An isoleucine on a surface loop sits at the centre of this site on the putative pre-16S rRNA nuclease of Dictyoglomus turgidum. Other nonpolar side chains lie beside it, with an aspartate, an arginine and a glutamine nearby.

Target sequence: MRVLAIDWGEKYIGLAISDPLRIIAQGLDVWEIKDEEDFVNRLKKLIKEYNVSEIVLGYPISLRGHENEKTKKIEYVAERIKTVVNLPIKFVDERFTTMEAERVLLEGDIKRRDRKLLKNKQAAVIILQKYLDSLSLDTKI

Starting minibinder, 63 residues: SNEELYKKIDKKELFKHFRDNLEKLRNKKSFIDDFIDYFSKRGVKPDKELKESADYVYRYFFQ

Co-folded model of the target and the binder:
């Protein structure tokens, strides 16, 4: 029913959740995890609470070395999730989503520290909305 | 069943409908009632999920 989007960051994990009919993405939370098991345990609880039926992961298309490391990390995270939950996992190209999230937050009167946390959540929203919009039969635009 | 009917709803037409009627639908109850009616006219039976989705879309327009 609902789709959960995960924006895996170096320090923070951004989360967004859809409505039950998969129309609108909404920011859910930002996590700072202790370790992998902490992430898995919190993810399982969240999946139950919201009746999540599908997971979307931000996926940077590799351009050069540094992004290759991020790509490998995301692929590892996806495989780890697959071993602990029985849900479909989809990847969404997240190139430029972080810059877009930052631009939106800079237009508001938000402190730099708060912008960093909200940036991760806003990136997750952008990723999720991009996926939700791809599910429509929108060939006219 | 209703599960397949949700896929037939054009989100652009849905959003255009609400954009064109924002002033009339500014009240939350009116918005939710109209949202449910919009889907009902297209063969989707009202349920808790439709009502919750109406709330999400309301917040998108009026947050």

All structures and outcomes here are computed, and no affinity has been measured. At the start, binder helices 2 and 4 meet over that isoleucine, target I23, and helix 4 also reaches target R2, D19 and Q26. Each round mutates the best design so far, and only mutations from improved variants are carried forward.

Round 1 makes E52K and Y56Q in helix 4. Binder E52 forms a salt bridge with target R2, while Y56 hydrogen-bonds to that arginine and lies against target S18, D19 and Q26. Predicted affinity decreases. Q56 keeps a hydrogen bond to the arginine, but K52 puts a positive charge beside it. Repulsion is a plausible cause, though neither mutation is isolated.

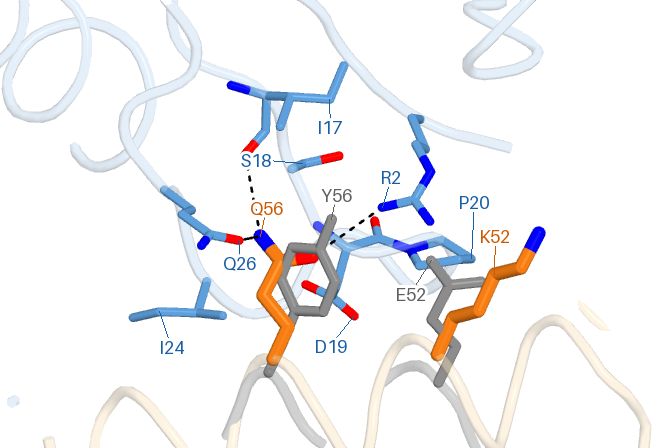
Y56Q and E52K near target R2, D19 and Q26, with old side chains gray, new ones orange and target residues blue. Dashes in these pictures mark polar contacts in a single prediction; the text counts only contacts that most of the models share.

Round 2 tries V57F, enlarging a helix 4 valine that rests on target I23. The variant is far less likely to bind, by the model, which cannot place it reliably. The ring may lack room among its present neighbours.

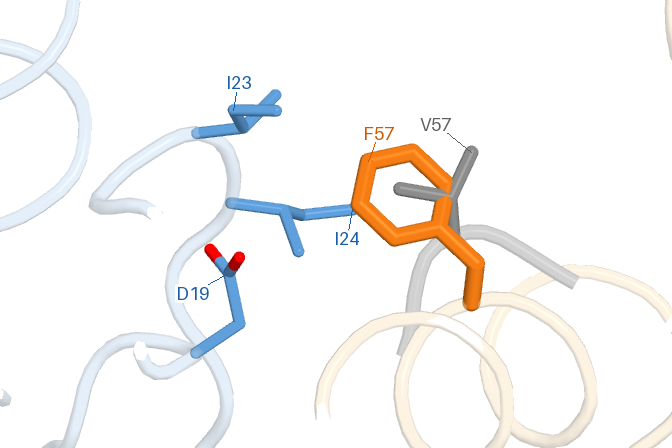
V57F with target D19, I23 and I24.

Round 3 pairs K12R, at a helix 2 position without lasting target contact, with Y56L, which removes the tyrosine bonded to target R2. The pair underperforms in silico. L56 touches target D19 and Q26, but the binder shifts and its R59 loses a hydrogen bond to Q26. Leucine probably suits this polar patch poorly.

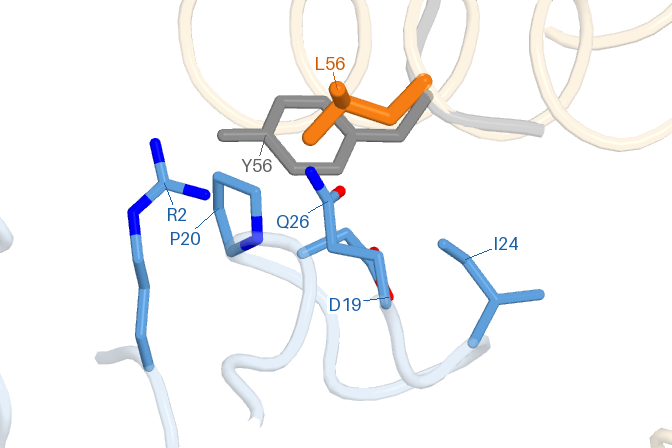
Y56L near target R2, D19 and Q26, with the old binder overlaid on the new pose.

In round 4, E49N changes a helix 4 residue lying against target P20, and Y56F removes the hydroxyl near target R2. Predicted affinity is about unchanged. N49 still meets the proline, and F56 spreads over target I17, S18, D19, I24 and Q26, perhaps making up for the lost hydrogen bond.

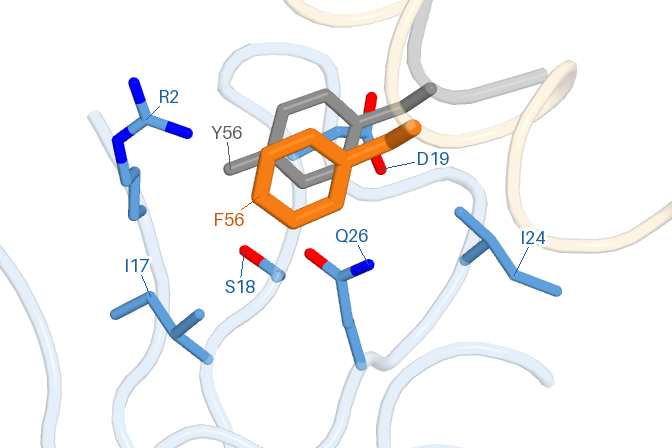
Y56F with target R2, D19, I24 and Q26.

Round 5 combines E52L and Y60R in helix 4, replacing the salt-bridge partner of target R2 and a ring resting on target I24. Predicted affinity decreases sharply, and no dependable pose emerges. Losing the charge pair and bringing a charge to a nonpolar surface could both contribute.

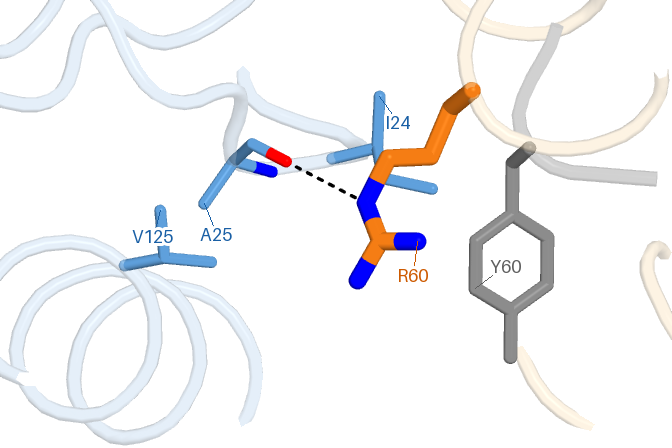
Y60R with target I24, A25 and V125.

Round 6 makes Y56D and V57F, where the tyrosine bonds to target R2 and the valine touches target I23. This variant outperforms the start in silico and becomes the best design so far. D56 forms a salt bridge with the arginine, F57 covers target I23 and I24, and binder E49 gains a hydrogen bond to the backbone of target M1. Since V57F alone fares badly, its effect depends on its neighbour: the smaller aspartate probably makes room for the ring.

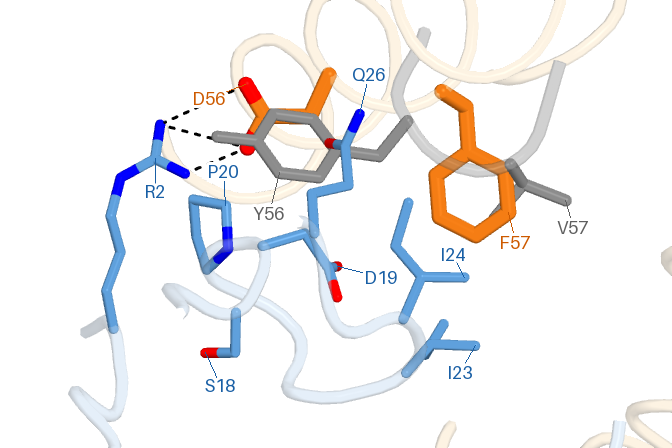
Y56D and V57F with target R2, D19, I23 and I24.

Round 7 trims two residues that lack steady target contact, through L5A in helix 1 and I32V in helix 3. Predicted affinity increases, and both mutations are kept. Neither new side chain engages the target. Binder F15 regains target I23 as F39 leaves it, and binder K11 loses its bonds to target I23 and D133. These contacts do not explain the gain.

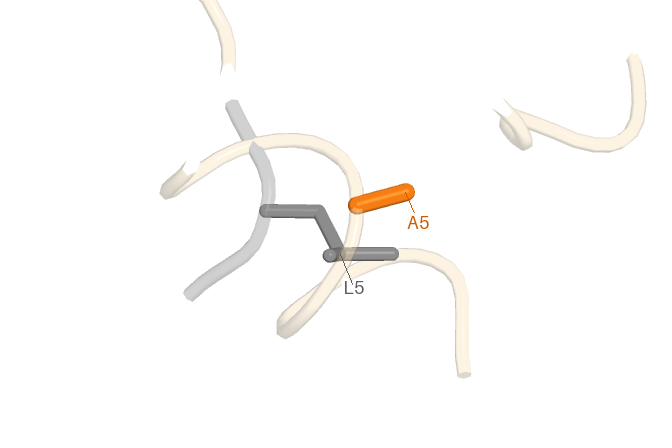
L5A, with no target residue near enough to draw.

Round 8 brings L50R, at a helix 4 leucine that grazes target L21, and F57V, which takes the ring off target I23 and I24. By the model, the result is less likely to bind. R50 stays marginal and V57 only brushes the second isoleucine, so reduced nonpolar coverage is the likelier cause.

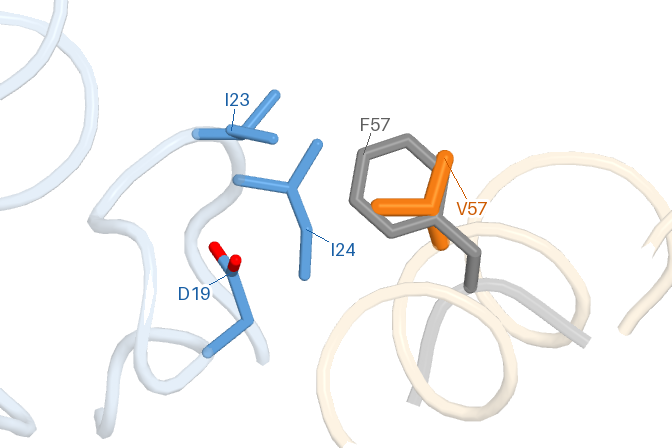
F57V with target D19, I23 and I24.

Round 9 tests F15M alone, at a helix 2 ring touching target I23 and I24. The design is more likely to bind, by the model, and M15 joins the best design so far. The methionine retains only target I24. A flexible chain may fit more easily here, but the contacts give no clear reason.

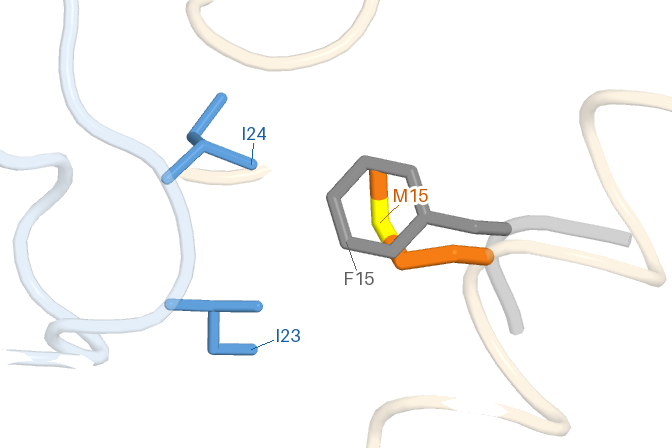
F15M with target I23 and I24.

Round 10 makes K11L and Y60S. Binder K11, in helix 2, now lies along target I23 and L137 and hydrogen-bonds to the backbone of target L132 and L135, while Y60 covers target I24 and Q26. The variant underperforms badly in silico. L11 cannot form those bonds and only skims the surface. S60 keeps the tyrosine's neighbours, but binder M15 and F39 lose target I24 and L21, respectively. Either mutation could be loosening the interface.

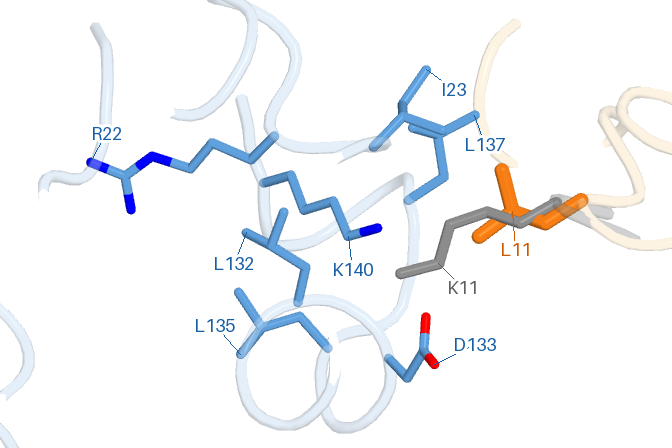
K11L with target I23, L132, L135 and L137.

Round 11 introduces R59K in helix 4, where the arginine now only grazes target Q26. Predicted affinity holds about level, so R59 stays. The lysine makes the same faint contact, as suits a conservative swap at the rim.

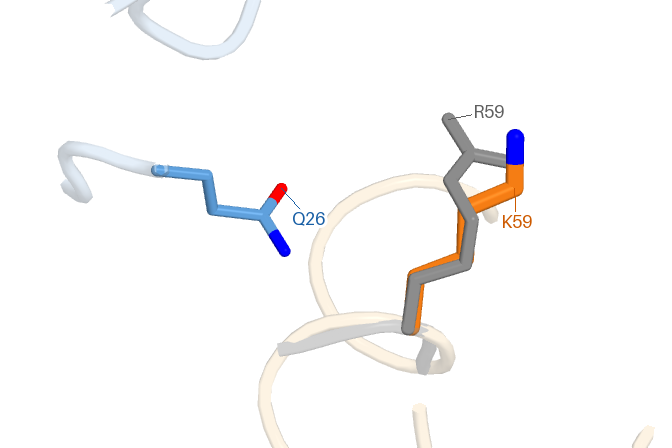
R59K beside target Q26.

In round 12, D56N neutralises the aspartate paired with target R2. Predicted affinity decreases. N56 still touches target D19, but offers the arginine a hydrogen bond in place of a salt bridge. Because the two side chains are nearly the same size, the charge itself appears to matter.

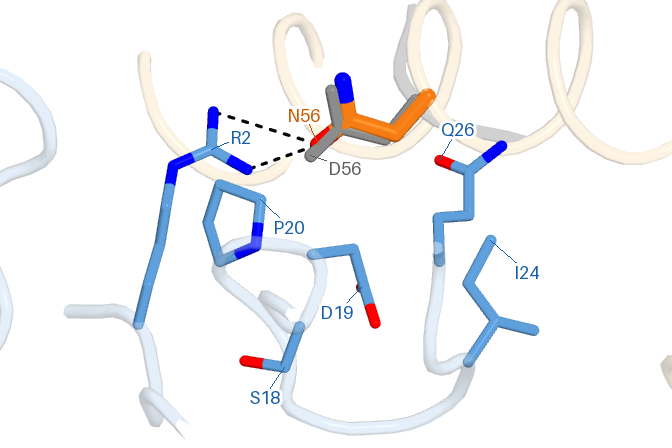
D56N with target R2 and D19.

Round 13 tries E49S, shortening the glutamate that meets target P20 and the backbone of target M1. It performs about equally in silico and is not kept. S49 loses the hydrogen bond and just reaches target P20 and L21, suggesting that this bond adds little.

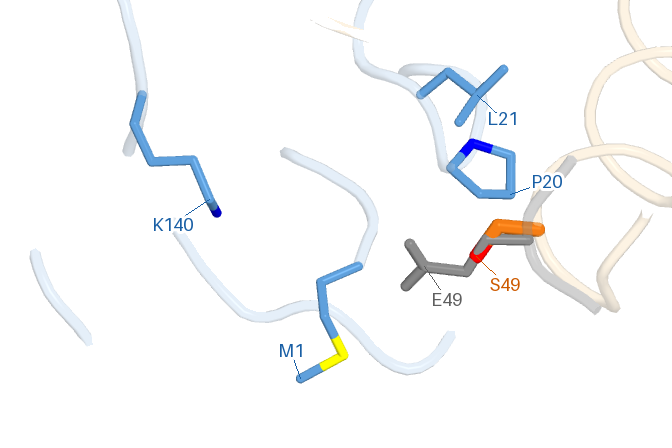
E49S with target M1, P20 and L21.

Round 14 couples S53R with R59L. Binder S53, in helix 4, hydrogen-bonds to target D19 and the backbone of target L21, whereas R59 hardly reaches target Q26. Binding becomes far less likely, by the model, and the binder's placement is uncertain. Arginine is probably too large for the serine's close quarters, although R59L is not tested separately.

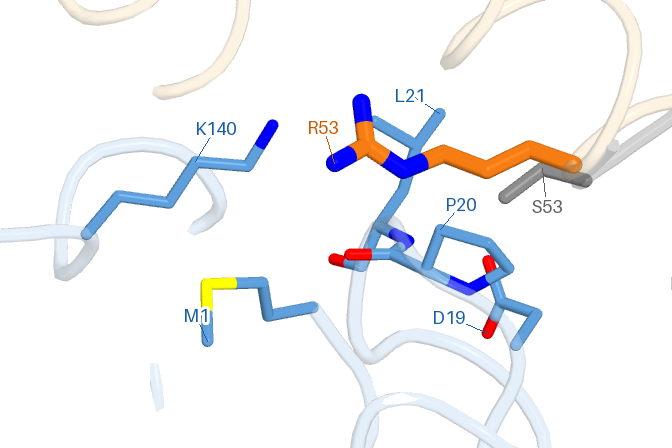
S53R overlaid on the earlier pose, near target D19, P20 and L21.

Round 15 applies F57Y and Y60E to the rings that together span target I23, I24 and Q26. There is a large decrease in predicted affinity. Both new residues keep those contacts, though binder M15 loses target I24. The likely cost is holding a hydroxyl and a carboxylate against nonpolar side chains, away from water.

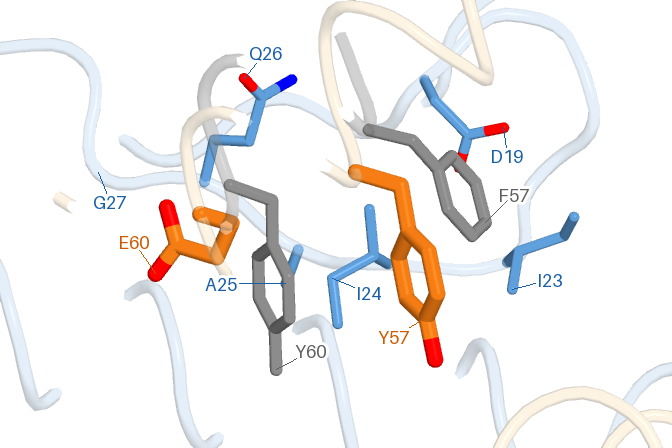
Y60E and F57Y with target I23, I24 and Q26.

Round 16 makes F35L, at a helix 3 ring brushing target L21, and Y60F, over target I24 and Q26. The pair underperforms by a wide margin in silico. L35 has no lasting target contact, F60 keeps its partners, and binder K11 slips off target I23 while bonding to the backbone of target R22. F35 may support the binder's fold, or the tyrosine hydroxyl may matter; the contacts cannot settle which.

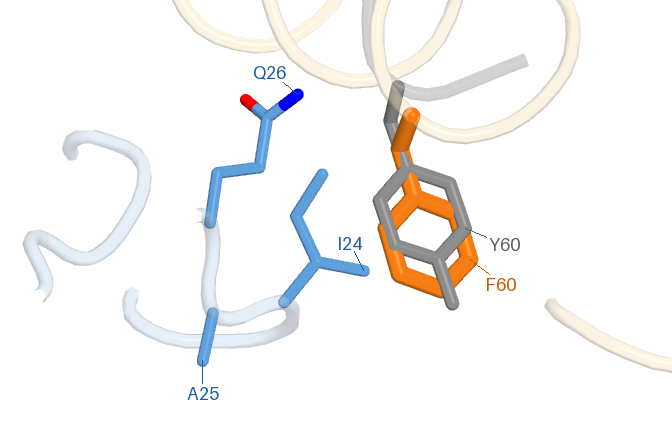
Y60F with target I24, A25 and Q26.

With F57E and Y60I, round 17 replaces both rings lying across target I23, I24 and Q26. Predicted affinity decreases steeply, and the model finds no convincing arrangement. A charge facing the isoleucines is a likely problem, possibly compounded by the loss of the tyrosine.

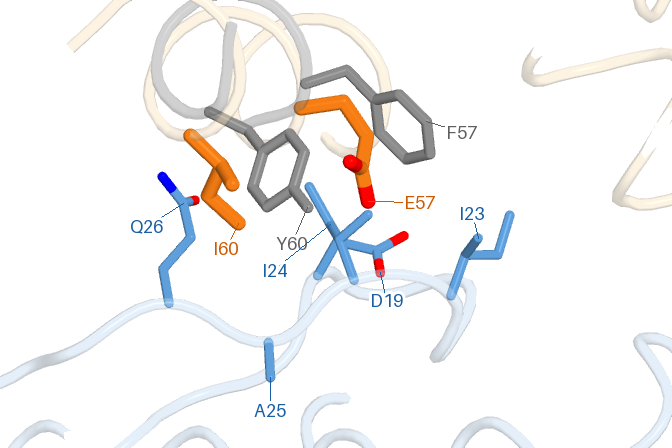
F57E and Y60I overlaid on the earlier pose, near target I23, I24 and Q26.

Round 18 joins E49V, at the contact with target M1 and P20, to F57Q, over target I23 and I24. This design is much less likely to bind, by the model. V49 meets target P20, L21 and I141, while Q57 retains only target I24. Given that position 49 tolerates asparagine and serine, the polar replacement of F57 is the stronger suspect.

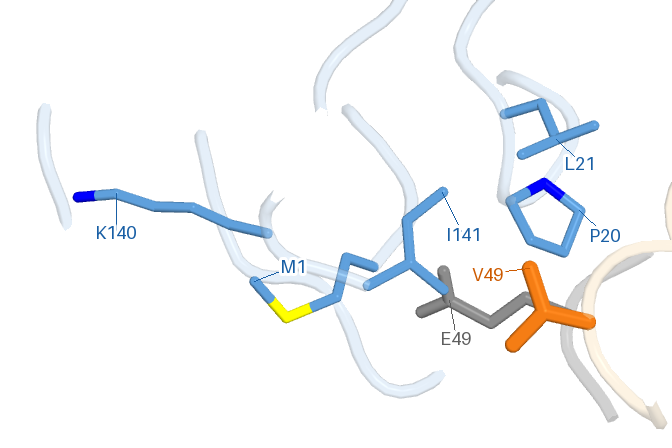
E49V with target M1, P20, L21 and I141.

Round 19 tests L14R, at a helix 2 leucine resting on target I23. It underperforms heavily in silico and yields no trustworthy pose. A long, charged side chain probably cannot be accommodated in this nonpolar contact.

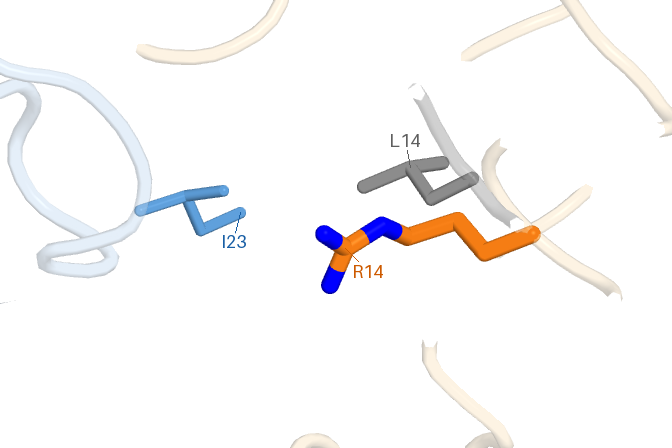
L14R beside target I23.

The best design overall comes from round 9 and carries L5A, F15M, I32V, Y56D and V57F. It far outperforms the start in silico, and its interface is predicted with confidence.

Final sequence: SNEEAYKKIDKKELMKHFRDNLEKLRNKKSFVDDFIDYFSKRGVKPDKELKESADDFYRYFFQ

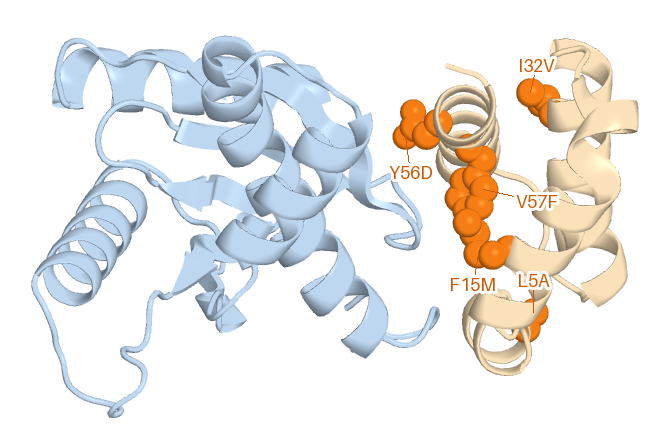
The final complex, with the target pale blue, the binder pale orange and side chains that differ from the start as orange spheres.

The predictions favor a nonpolar cover for target I23 and I24, made of leucine at binder position 14, methionine at 15 and phenylalanine at 57. That phenylalanine is favored alongside aspartate at 56 and strongly disfavored alongside tyrosine. Facing target R2, the preference is for acids: D56 outperforms asparagine in silico, and E52 adds its own salt bridge. Binder K11, F35, E52, S53 and Y60 all look worth keeping, although the evidence for each comes only from paired mutations. Positions 49 and 59 are more forgiving.

The changes to avoid, by the model, are positive charge near target R2, polar or charged groups against the two isoleucines, and bulk at binder position 53, where a small hydrogen-bonding side chain fits against the target's loop.